# Helix-pair minibinder against a Gimesia chilikensis SMI1/KNR4 family protein

## The starting design and how it sat

The target was an SMI1/KNR4 family protein from *Gimesia chilikensis*; the sequence used may be one domain of it. The binder was a 92-residue minibinder. Everything below, structures and outcomes alike, came from a structural model: the effects are plausible predictions, and none has been tested in the laboratory.

Target sequence: MRDLSTLGFTQIREVCELSVLTGEQQFKLPDDYLIFLSYEPPEDLNLSFKFIESTTSQEWEGQVIEFLHYTASDINQAVVAVPDNPERILLPISVDAGGNYSYMDLTSASKQIIDVGYETGAISFLAETFGDFIDMLQVEDE

Starting binder sequence: EDRRLDRRFRRLLRRIRKLRRLVFRFIKKVRKGSKKISRTVYFRLKRMERFLIRRYKRLKSRRKRRKFYFKARRELRRYERDFIENVRKAER

The two are predicted to dock like this:
């Protein structure tokens, strides 16, 4: 994972363990995401990335204007399921200006990062790990 | 001025609604492949409208609202380009 200070983040707390508890399942969050959660985001984010959207099979531009942050007190209420794949347990991690979220798939082996198409429930791969997702981001000028 | 930004934001919402209606009409006229792309854009525009209204209300300062406006306008311009490309492909 790249140095988050190059994206304007500032480390303001120690790295702590964090897990998601849902039913009888426990999901430990990956170290790169735990490191990320020790940082404060800059006041303004405008980041982009490229991916292949699975419904259309076309290259799409993704956007990040905000990362979502969690503590033990709120993370369990944040997880969601995909309507067509209810076995997946997803943690929202970022959002764009159109209200489209990127998710960490907690039920995947690598905790991979995905996009979900609202209408179809279609899943598009973004990155194998959270750190890889951070590494693919580009800073956009206004 | 504050009132100028609010007017720009309302115009942006109207652009989203107009584009969504044009995309919907196009869906009725086109073959299956172009319809899939157009449906994807249609629902993303519907989501965008709701999100813009909620986020604009939540932002505390004019500076943050202005920065959000430009990011939203950039996102809408992308959907506009995708729709134009989809129309051109269907006309061939």
């Amino acid at each position: 994972m790249r140095d988050l200070s190059t994206l304007g983040f500032t480390q303001i707390r120690e790295v702590c363990e964090l897990s998601v508890l849902t039913g009888e399942q426990q999901f430990k969050l990956p170290d790169d995401y735990l490191i990320f959660l020790s940082y404060e985001p800059p006041e303004d984010l405008n980041l982009s990335f490229k991916f292949i959207e699975s419904t259309t099979s076309q290259e799409w531009e993704g956007q990040v204007i905000e990362f979502l942050h969690y503590t033990a007190s709120d993370i369990n209420q944040a997880v969601v399921a995909v309507p067509d794949n209810p076995e997946r347990i997803l943690l929202p991690i970022s959002v764009d200006a159109g209200g489209n979220y990127s998710y960490m798939d907690l039920t995947s082996a690598s905790k991979q990062i995905i996009d979900v198409g609202y209408e179809t429930g279609a899943i598009s791969f973004l990155a194998e790990t959270f750190g890889d997702f951070i590494d693919m981001l580009q800073v956009e000028d206004e | 001025e504050d009132r100028r930004l609010d007017r720009r934001f309302r115009r942006l919402l109207r652009r989203i609604r107009k584009l969504r209606r044009l995309v919907f009409r196009f869906i009725k006229k086109v073959r299956k492949g172009s319809k899939k792309i157009s449906r994807t854009v249609y629902f993303r525009l519907k989501r965008m409208e709701r999100f813009l209204i909620r986020r604009y209300k939540r932002l505390k300062s004019r500076r943050k609202r202005r920065k959000f406006y430009f990011k939203a306008r950039r996102e809408l311009r992308r959907y506009e380009r995708d729709f134009i490309e989809n129309v051109r492909k269907a006309e061939r």

The binder lay on the target with two helices, called helix 2 and helix 3 here. Helix 2 ran past the target's Thr55, Thr56 and Trp60 to a glycine-rich loop, Gly98 and Gly99. There the binder's Phe51 packed on Val95, Ala97 and both glycines, while Arg44 paired with Asp115 and hydrogen-bonded to Asn100. Helix 3 put Phe68 on the target's Ile65 and Ala97. Around these contacts, binder lysines and arginines faced target acids, among them Glu43, Asp44, Glu61, Glu66 and Glu140. One binder acid, Glu75, sat close to the target's Asp96, a like charge.

Each design below changed the working design, meaning the best one so far. Its substitutions were carried forward only if it ranked higher.

## Helix 2 from Thr56 to the glycine loop

The first design combined I37V, L52A and F70Y. It ranked higher than the starting design and became the working design. Ile37 had packed on the target's Thr56 and Gln58; Val37 kept only Thr56. Leu52 had grazed Ala97, and Ala52 touched nothing steadily. Phe70 had packed on Glu142, a contact Tyr70 did not hold. The contacts shrank, so they do not explain the gain, and the three changes were not separated.

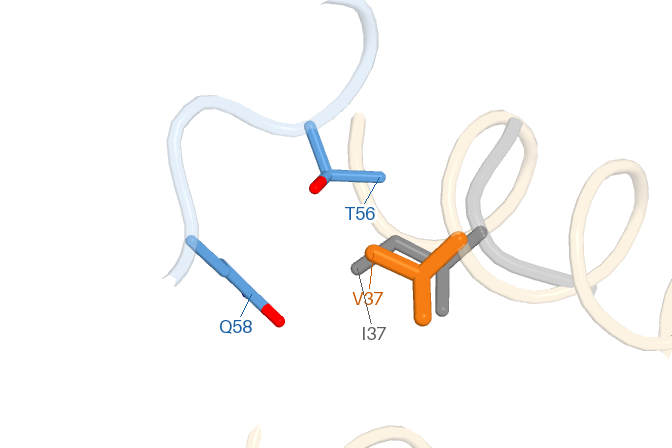
I37V, with the old side chain in gray, the new one in orange and the target's Thr56 and Gln58 in blue. Only one of the repeated predictions is pictured each time, with dashes for its possible hydrogen bonds; the description keeps to bonds found in a majority of the models.

The next design carried R47Q and D82K. It was predicted to bind more tightly, and both substitutions were kept. Arg47 had packed on the target's Gly99 and paired with Glu119. Gln47 instead hydrogen-bonded to the backbone of Gly98 and Gly99 and to Asn100, and packed on Tyr118. On helix 3, Asp82 had only brushed Trp60, whereas Lys82 packed on Gln58 and Trp60 and hydrogen-bonded to Gln58 and the backbone of Glu59. Both positions gained polar contacts, which probably helped, though their shares are unknown.

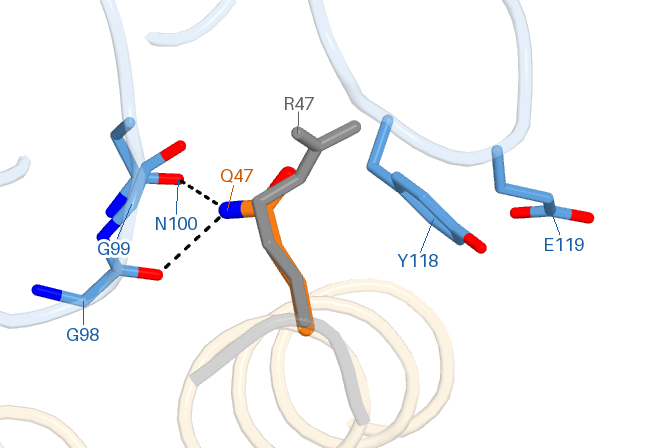
R47Q beside the target's Gly98, Gly99, Asn100, Tyr118 and Glu119.

## Helix 3 over Asp44, Gln63 and Asp96

R44K, K71E and K89L were then tried together. This design ranked level with the working design, which stayed unchanged. Lys44 kept its packing on the target's Trp60 and its hydrogen bond to Asn100 but lost the salt bridge with Asp115. Lys71 had paired with Asp44, bonded to the backbone of Leu45 and packed on Asn46 and Ile65; Glu71 kept only Ile65. Leu89 lost a faint touch on Gln58. Small gains elsewhere, such as Lys67 bonding to the backbone of Glu43, may have offset these losses.

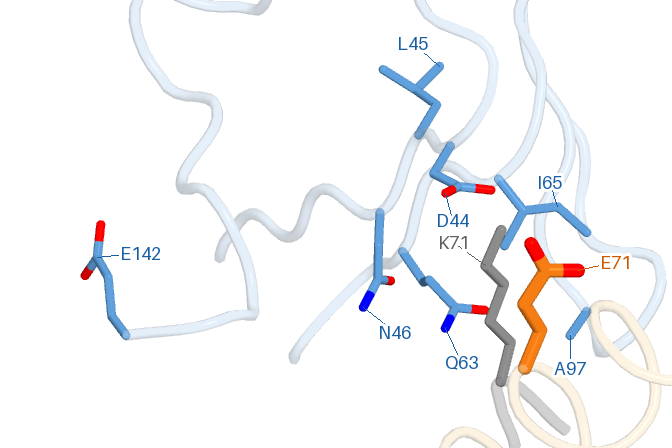
K71E beside the target's Asp44, Leu45, Asn46, Gln63, Ile65, Ala97 and Glu142.

The following design joined F43Y, E75L and R78V. It ranked higher, and all three substitutions entered the working design. Tyr43 still packed on the target's Glu119 and added Thr120. Glu75 had sat near Asp96, while Leu75 packed on Gln63 and Ala97. Arg78 gave up salt bridges with Glu61 and Glu140 and a hydrogen bond to the backbone of Gly62; Val78 merely packed on Glu61. Removing the like charge beside Asp96 is a likely source of the gain, but the design did not isolate it.

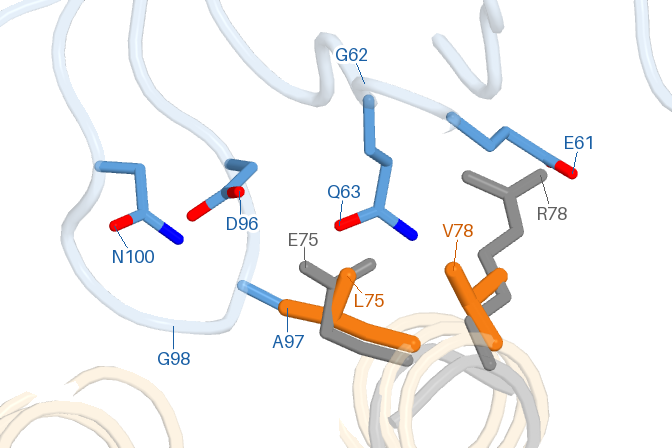
E75L and R78V beside the target's Glu61, Gly62, Gln63, Asp96, Ala97, Gly98 and Asn100.

## The Phe51 site and the Asp44 edge

R44K returned with F51Y and K67R. The trio made no clear difference in rank, and none was carried forward. Lys44 again lost the salt bridge with the target's Asp115 and this time its packing on Trp60 too. Tyr51 stayed on Ala97, Gly98 and Gly99 but left Val95. Arg67 kept its packing on Asp44 and added a salt bridge with Glu43. Tyrosine is aromatic and close to phenylalanine in size, which may be why the loop accepted it.

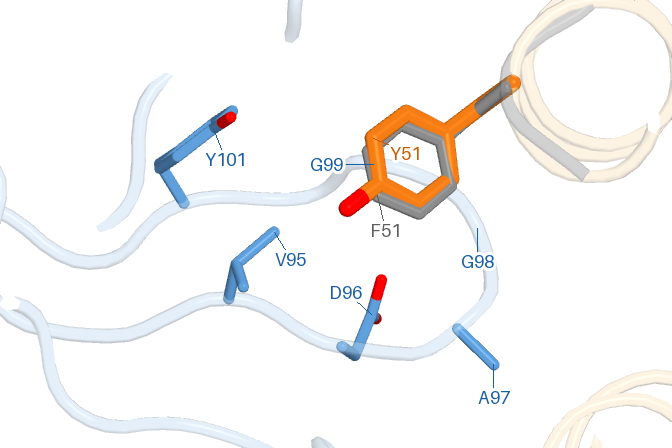
F51Y beside the target's Val95, Asp96, Ala97, Gly98, Gly99 and Tyr101.

K67L, K71G and K82Q came next. This design also ranked about even, so the working design stood. Leu67 packed on the target's Asp44 as Lys67 had. Gly71 lost every side-chain contact of Lys71, including the salt bridge with Asp44, and kept only its backbone hydrogen bond to Gln63. Gln82 held the backbone of Glu59 and Trp60 but dropped Gln58. The Lys71 side chain seems to have contributed little overall, despite its many contacts.

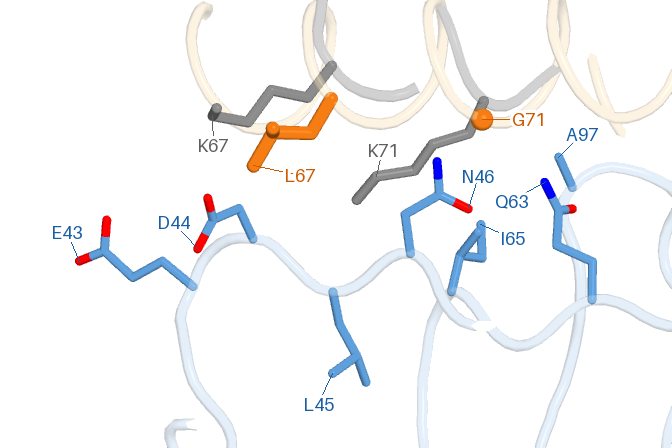
K71G and K67L beside the target's Glu43, Asp44, Leu45, Asn46, Gln63, Ile65 and Ala97.

M48E, F51A and F68L were then combined. The design ranked far lower and was dropped. In the working design, Met48 packed on the target's Gly98, Phe51 filled the space around Val95, Ala97, Gly98 and Gly99, and Phe68 packed on Ile65 and Ala97. With the substitutions, the model could not settle on a reliable placement, so there were no new contacts to compare. Losing nonpolar bulk at three neighbouring contacts probably undermined the interface, but no single change can be blamed.

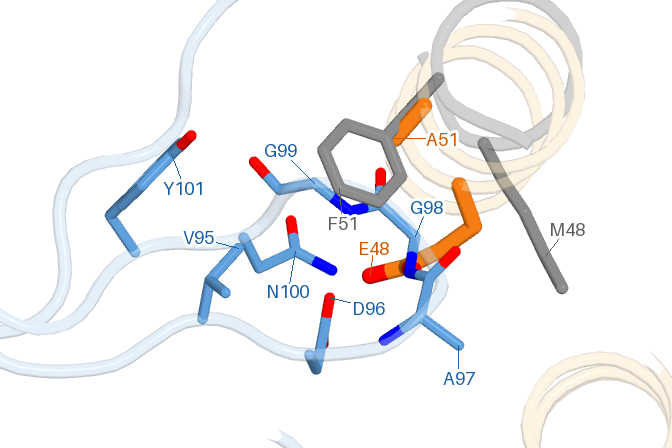
F51A and M48E, laid onto the earlier design's pose, beside the target's Val95, Asp96, Ala97, Gly98, Gly99, Asn100 and Tyr101.

## The acidic rim: Glu43, Glu61, Glu66 and Glu140

R63D, F68K and K71R formed the next design. It ranked lower, leaving the working design as it was. Arg63 had paired with the target's Glu43, and Asp63 made no steady contact. Lys68 kept Ile65 but lost Ala97. Arg71 matched the contacts of Lys71 and added a salt bridge with Glu142. The better-connected Arg71 did not rescue the design. An acid facing Glu43 and a charge in a nonpolar site are both plausible causes.

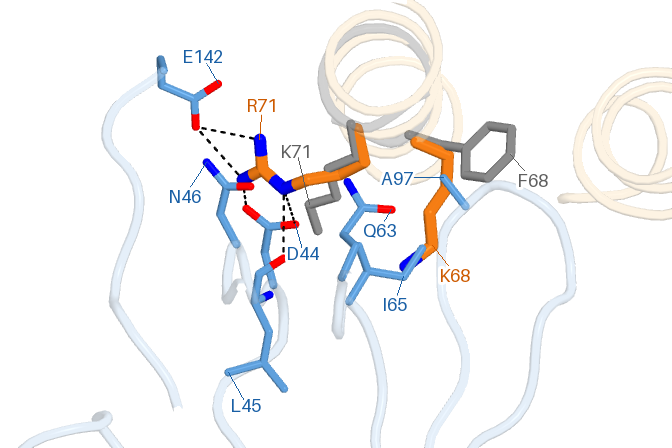
K71R and F68K beside the target's Asp44, Leu45, Asn46, Gln63, Ile65, Ala97 and Glu142.

R50M, R74M and L75I were tested together. The result was no real change in rank, and the substitutions were not kept. Arg50 had paired with the target's Glu119; Met50 packed on Tyr118 instead, while the binder's Lys46 took up a salt bridge with Glu119. Met74 lost the salt bridges with Glu61 and Glu140 but still packed on Glu140. Ile75 kept Gln63 and lost Ala97. The replacement contacts may have balanced the lost charge pairs.

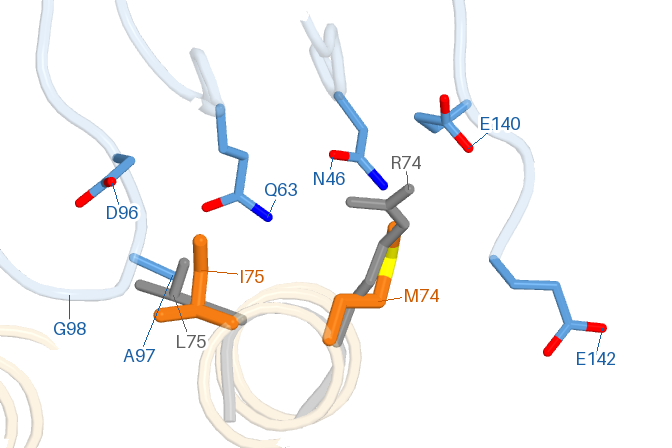
R74M and L75I beside the target's Asn46, Gln63, Asp96, Ala97, Gly98, Glu140 and Glu142.

K36L, R55L and R74H followed. The design was predicted to bind more weakly and was set aside. Leu36 only grazed the target's Thr55 and Thr56, just as Lys36 had. Arg55 gave up its salt bridge with Glu66, and Leu55 barely reached Ile65. His74 replaced two salt bridges and packing on Glu140 with one hydrogen bond to Glu61. Less positive charge facing the acids may have hurt, but the contacts do not show which loss mattered.

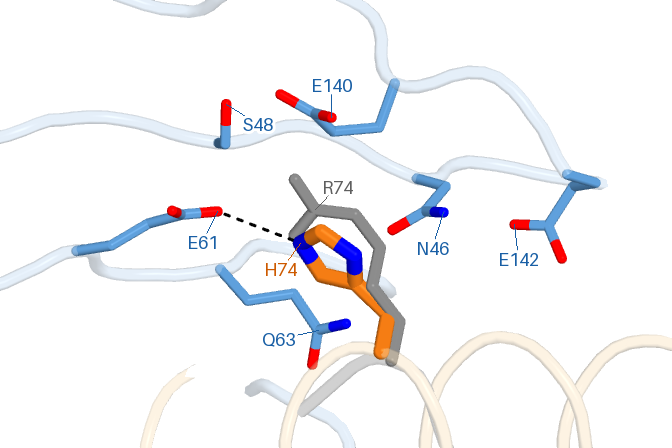
R74H beside the target's Asn46, Ser48, Glu61, Gln63, Glu140 and Glu142.

## The glycine loop and the strand beside it

F51Y and K67L were paired without other changes. The design ranked alongside the working design and did not replace it. Tyr51 again packed on the target's Ala97, Gly98 and Gly99 without Val95, and Leu67 again packed on Asp44. Neither substitution appeared costly, which fits a site that accepts a large aromatic and an edge where packing can stand in for charge.

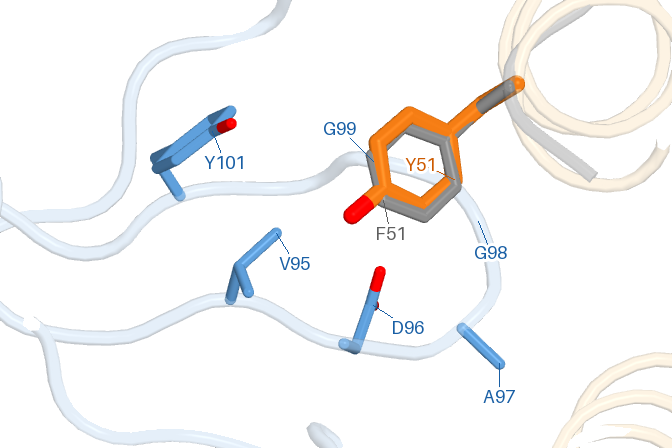
F51Y beside the target's Val95, Asp96, Ala97, Gly98, Gly99 and Tyr101.

L75Y and V78E were tried next. This design ranked lower, and the working design was retained. Tyr75 left the target's Gln63 and Ala97 for Asp96 and Gly98 and hydrogen-bonded to Asn100, a bond the binder's Tyr79 lost. Glu78 still packed on Glu61 but brought a like charge close to it. That repulsion may have contributed; the design could not separate it from the rearrangement around Tyr75.

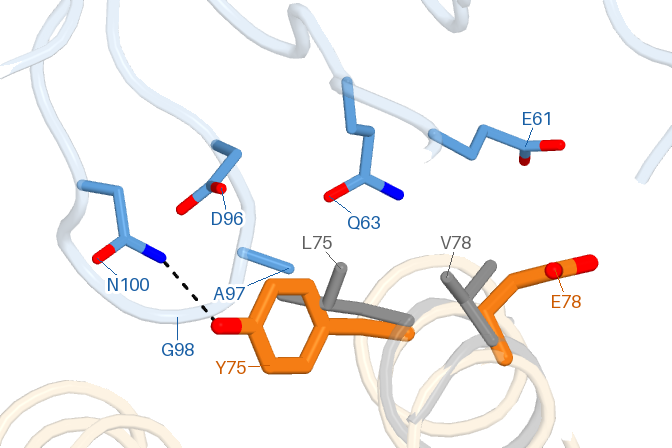
L75Y and V78E beside the target's Glu61, Gln63, Asp96, Ala97, Gly98 and Asn100.

## Thr56, Trp60 and the ends of the contact

G33Q and K71A came together. The design ranked higher, and both were carried forward. Gly33 had made no steady contact; Gln33 hydrogen-bonded to the backbone of the target's Thr56. Ala71 shed the side-chain contacts of Lys71 with Asp44, Leu45, Asn46 and Ile65 but kept the backbone hydrogen bond to Gln63. The binder's Arg63 gained a salt bridge with Asp44. The new bond from Gln33 probably helped, though the effect of Ala71 was not isolated.

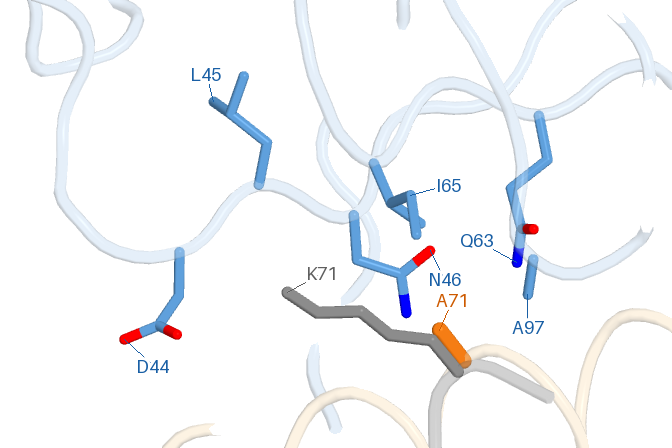
K71A beside the target's Asp44, Leu45, Asn46, Gln63, Ile65 and Ala97.

A52D and L75I were then combined. The design ranked far lower and was discarded. Ala52 had grazed the target's Ala97, and Leu75 had packed on it; the model found no dependable placement for the altered binder. L75I had been tolerated earlier in other company, so suspicion falls on A52D, which put a charge beside a nonpolar residue. That remains an inference, since A52D was never tried alone.

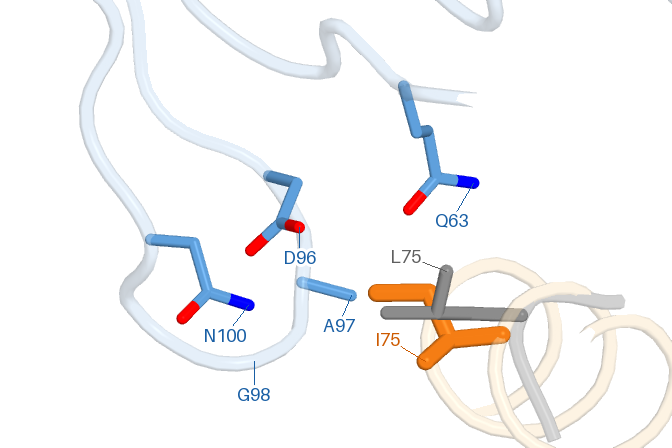
L75I beside the target's Gln63, Asp96, Ala97, Gly98 and Asn100.

V37H, T40S and Y70R made up the next design. It ranked neither clearly higher nor lower, and nothing was kept. His37 packed on the target's Thr56 and added Gln58. Ser40 left Trp60 and hydrogen-bonded to Glu53. Arg70 only skimmed Glu142, on which Tyr70 had packed. Gln33 lost its bond to Thr56, and Arg44 exchanged Asn100 and Asp115 for a salt bridge with Glu53. Gains and losses may have cancelled.

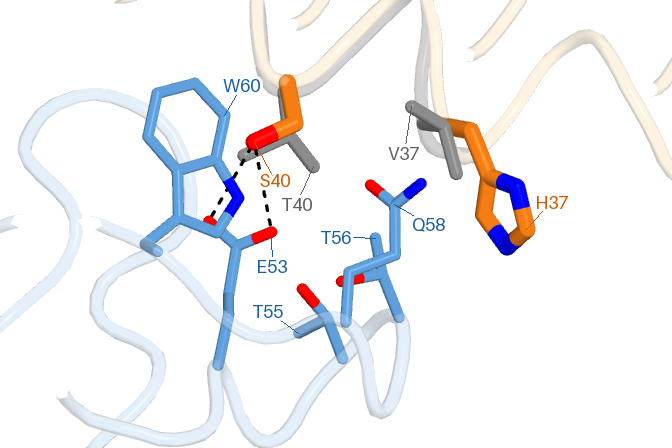
T40S and V37H beside the target's Glu53, Thr55, Thr56, Gln58 and Trp60.

K67L and R74W were paired. Rank was essentially unchanged, so the working design stayed. Leu67 kept its packing on the target's Asp44. Trp74 lost the salt bridges with Glu61 and Glu140 but packed on Ser48, Gln63 and Glu140. The broad aromatic surface may have made up for the missing charge.

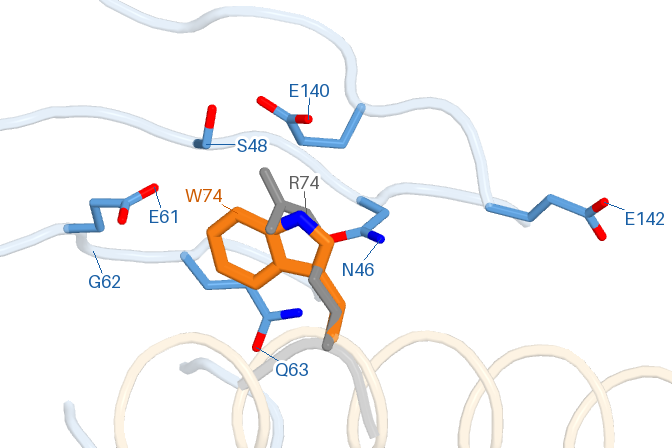
R74W beside the target's Asn46, Ser48, Glu61, Gly62, Gln63, Glu140 and Glu142.

## Phe51 and the Gln63 edge

Y43R and F51L came next. The design ranked far lower and was not adopted. Arg43 left the target's Glu119 for Thr120. Leu51 hardly met Gly98 and Gly99 and lost Val95 and Ala97, while the binder's Arg55 gave up Glu66 for the backbone of Asp96. Leucine is smaller than phenylalanine and not aromatic, so it may have filled the loop site poorly, although Y43R could have shared the blame.

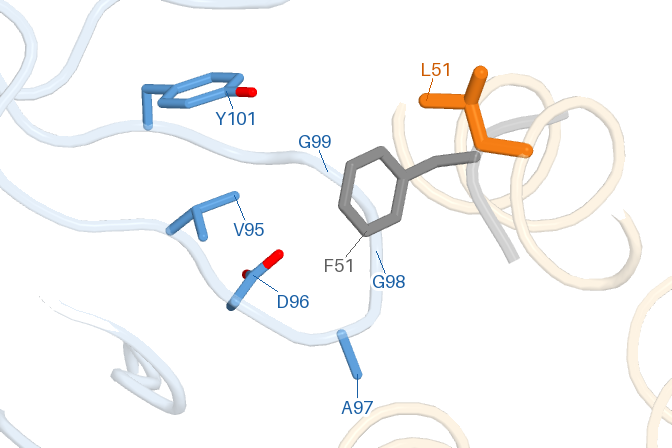
F51L beside the target's Val95, Asp96, Ala97, Gly98, Gly99 and Tyr101.

K67Q, A71P and K89Q were combined. The design ranked lower, and the working design was left in place. Gln67 still packed on the target's Asp44, and Gln89 still just touched Gln58. Pro71 kept the backbone hydrogen bond to Gln63 and even added packing on Asn46 and Ile65, but Arg63 lost its salt bridge with Asp44. Proline commonly disturbs helices, a possible reason that the contacts alone do not show.

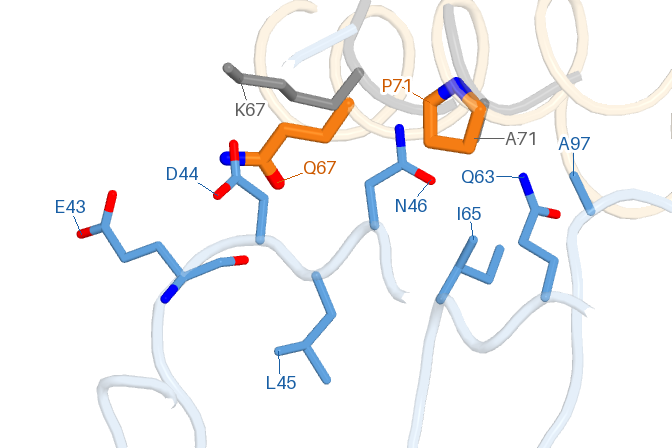
A71P and K67Q beside the target's Glu43, Asp44, Leu45, Asn46, Gln63, Ile65 and Ala97.

## The best design

No later design displaced the one that introduced G33Q and K71A, so it finished as the best. It ranked far higher than the starting design and also carried I37V, F43Y, R47Q, L52A, F70Y, E75L, R78V and D82K.

Best binder sequence: EDRRLDRRFRRLLRRIRKLRRLVFRFIKKVRKQSKKVSRTVYYRLKQMERFAIRRYKRLKSRRKRRKFYYAARRLLRVYERKFIENVRKAER

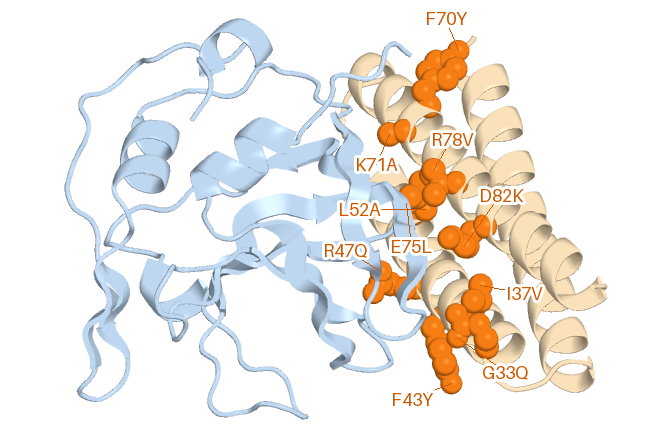
The whole complex, with the target in pale blue, the binder in pale orange and the side chains that differ from the start as orange spheres.

## What this target wants from a binder

The predictions favor a large aromatic at binder position 51, against the target's Val95, Ala97, Gly98 and Gly99. Phenylalanine and tyrosine ranked alike there, while designs with alanine or leucine fell far behind, always with other changes present. Phe68, on Ile65 and Ala97, also looks worth keeping nonpolar and large, though its substitutions were never isolated.

Near the glycine loop, a polar side chain such as Gln47 is favored for reaching the backbone of Gly98 and Gly99. Gln33 at Thr56 and Lys82 at Gln58 and Glu59 are promising in the same way, though Gln82 was also tolerated. At position 75, beside Asp96 and Ala97, an uncharged, nonpolar residue seems preferable to an acid.

The acidic rim favors positive charge in places, notably Arg63 near Glu43 and Asp44, and perhaps Arg55 near Glu66. It does not demand a salt bridge everywhere: position 67 accepted leucine, position 74 accepted methionine or tryptophan, and position 71 did well as alanine.

The predictions advise against acids facing Glu43 or Glu61, a charge at position 52 and proline at position 71. Each of these warnings comes from combined substitutions, so each is best treated as a lead to test singly.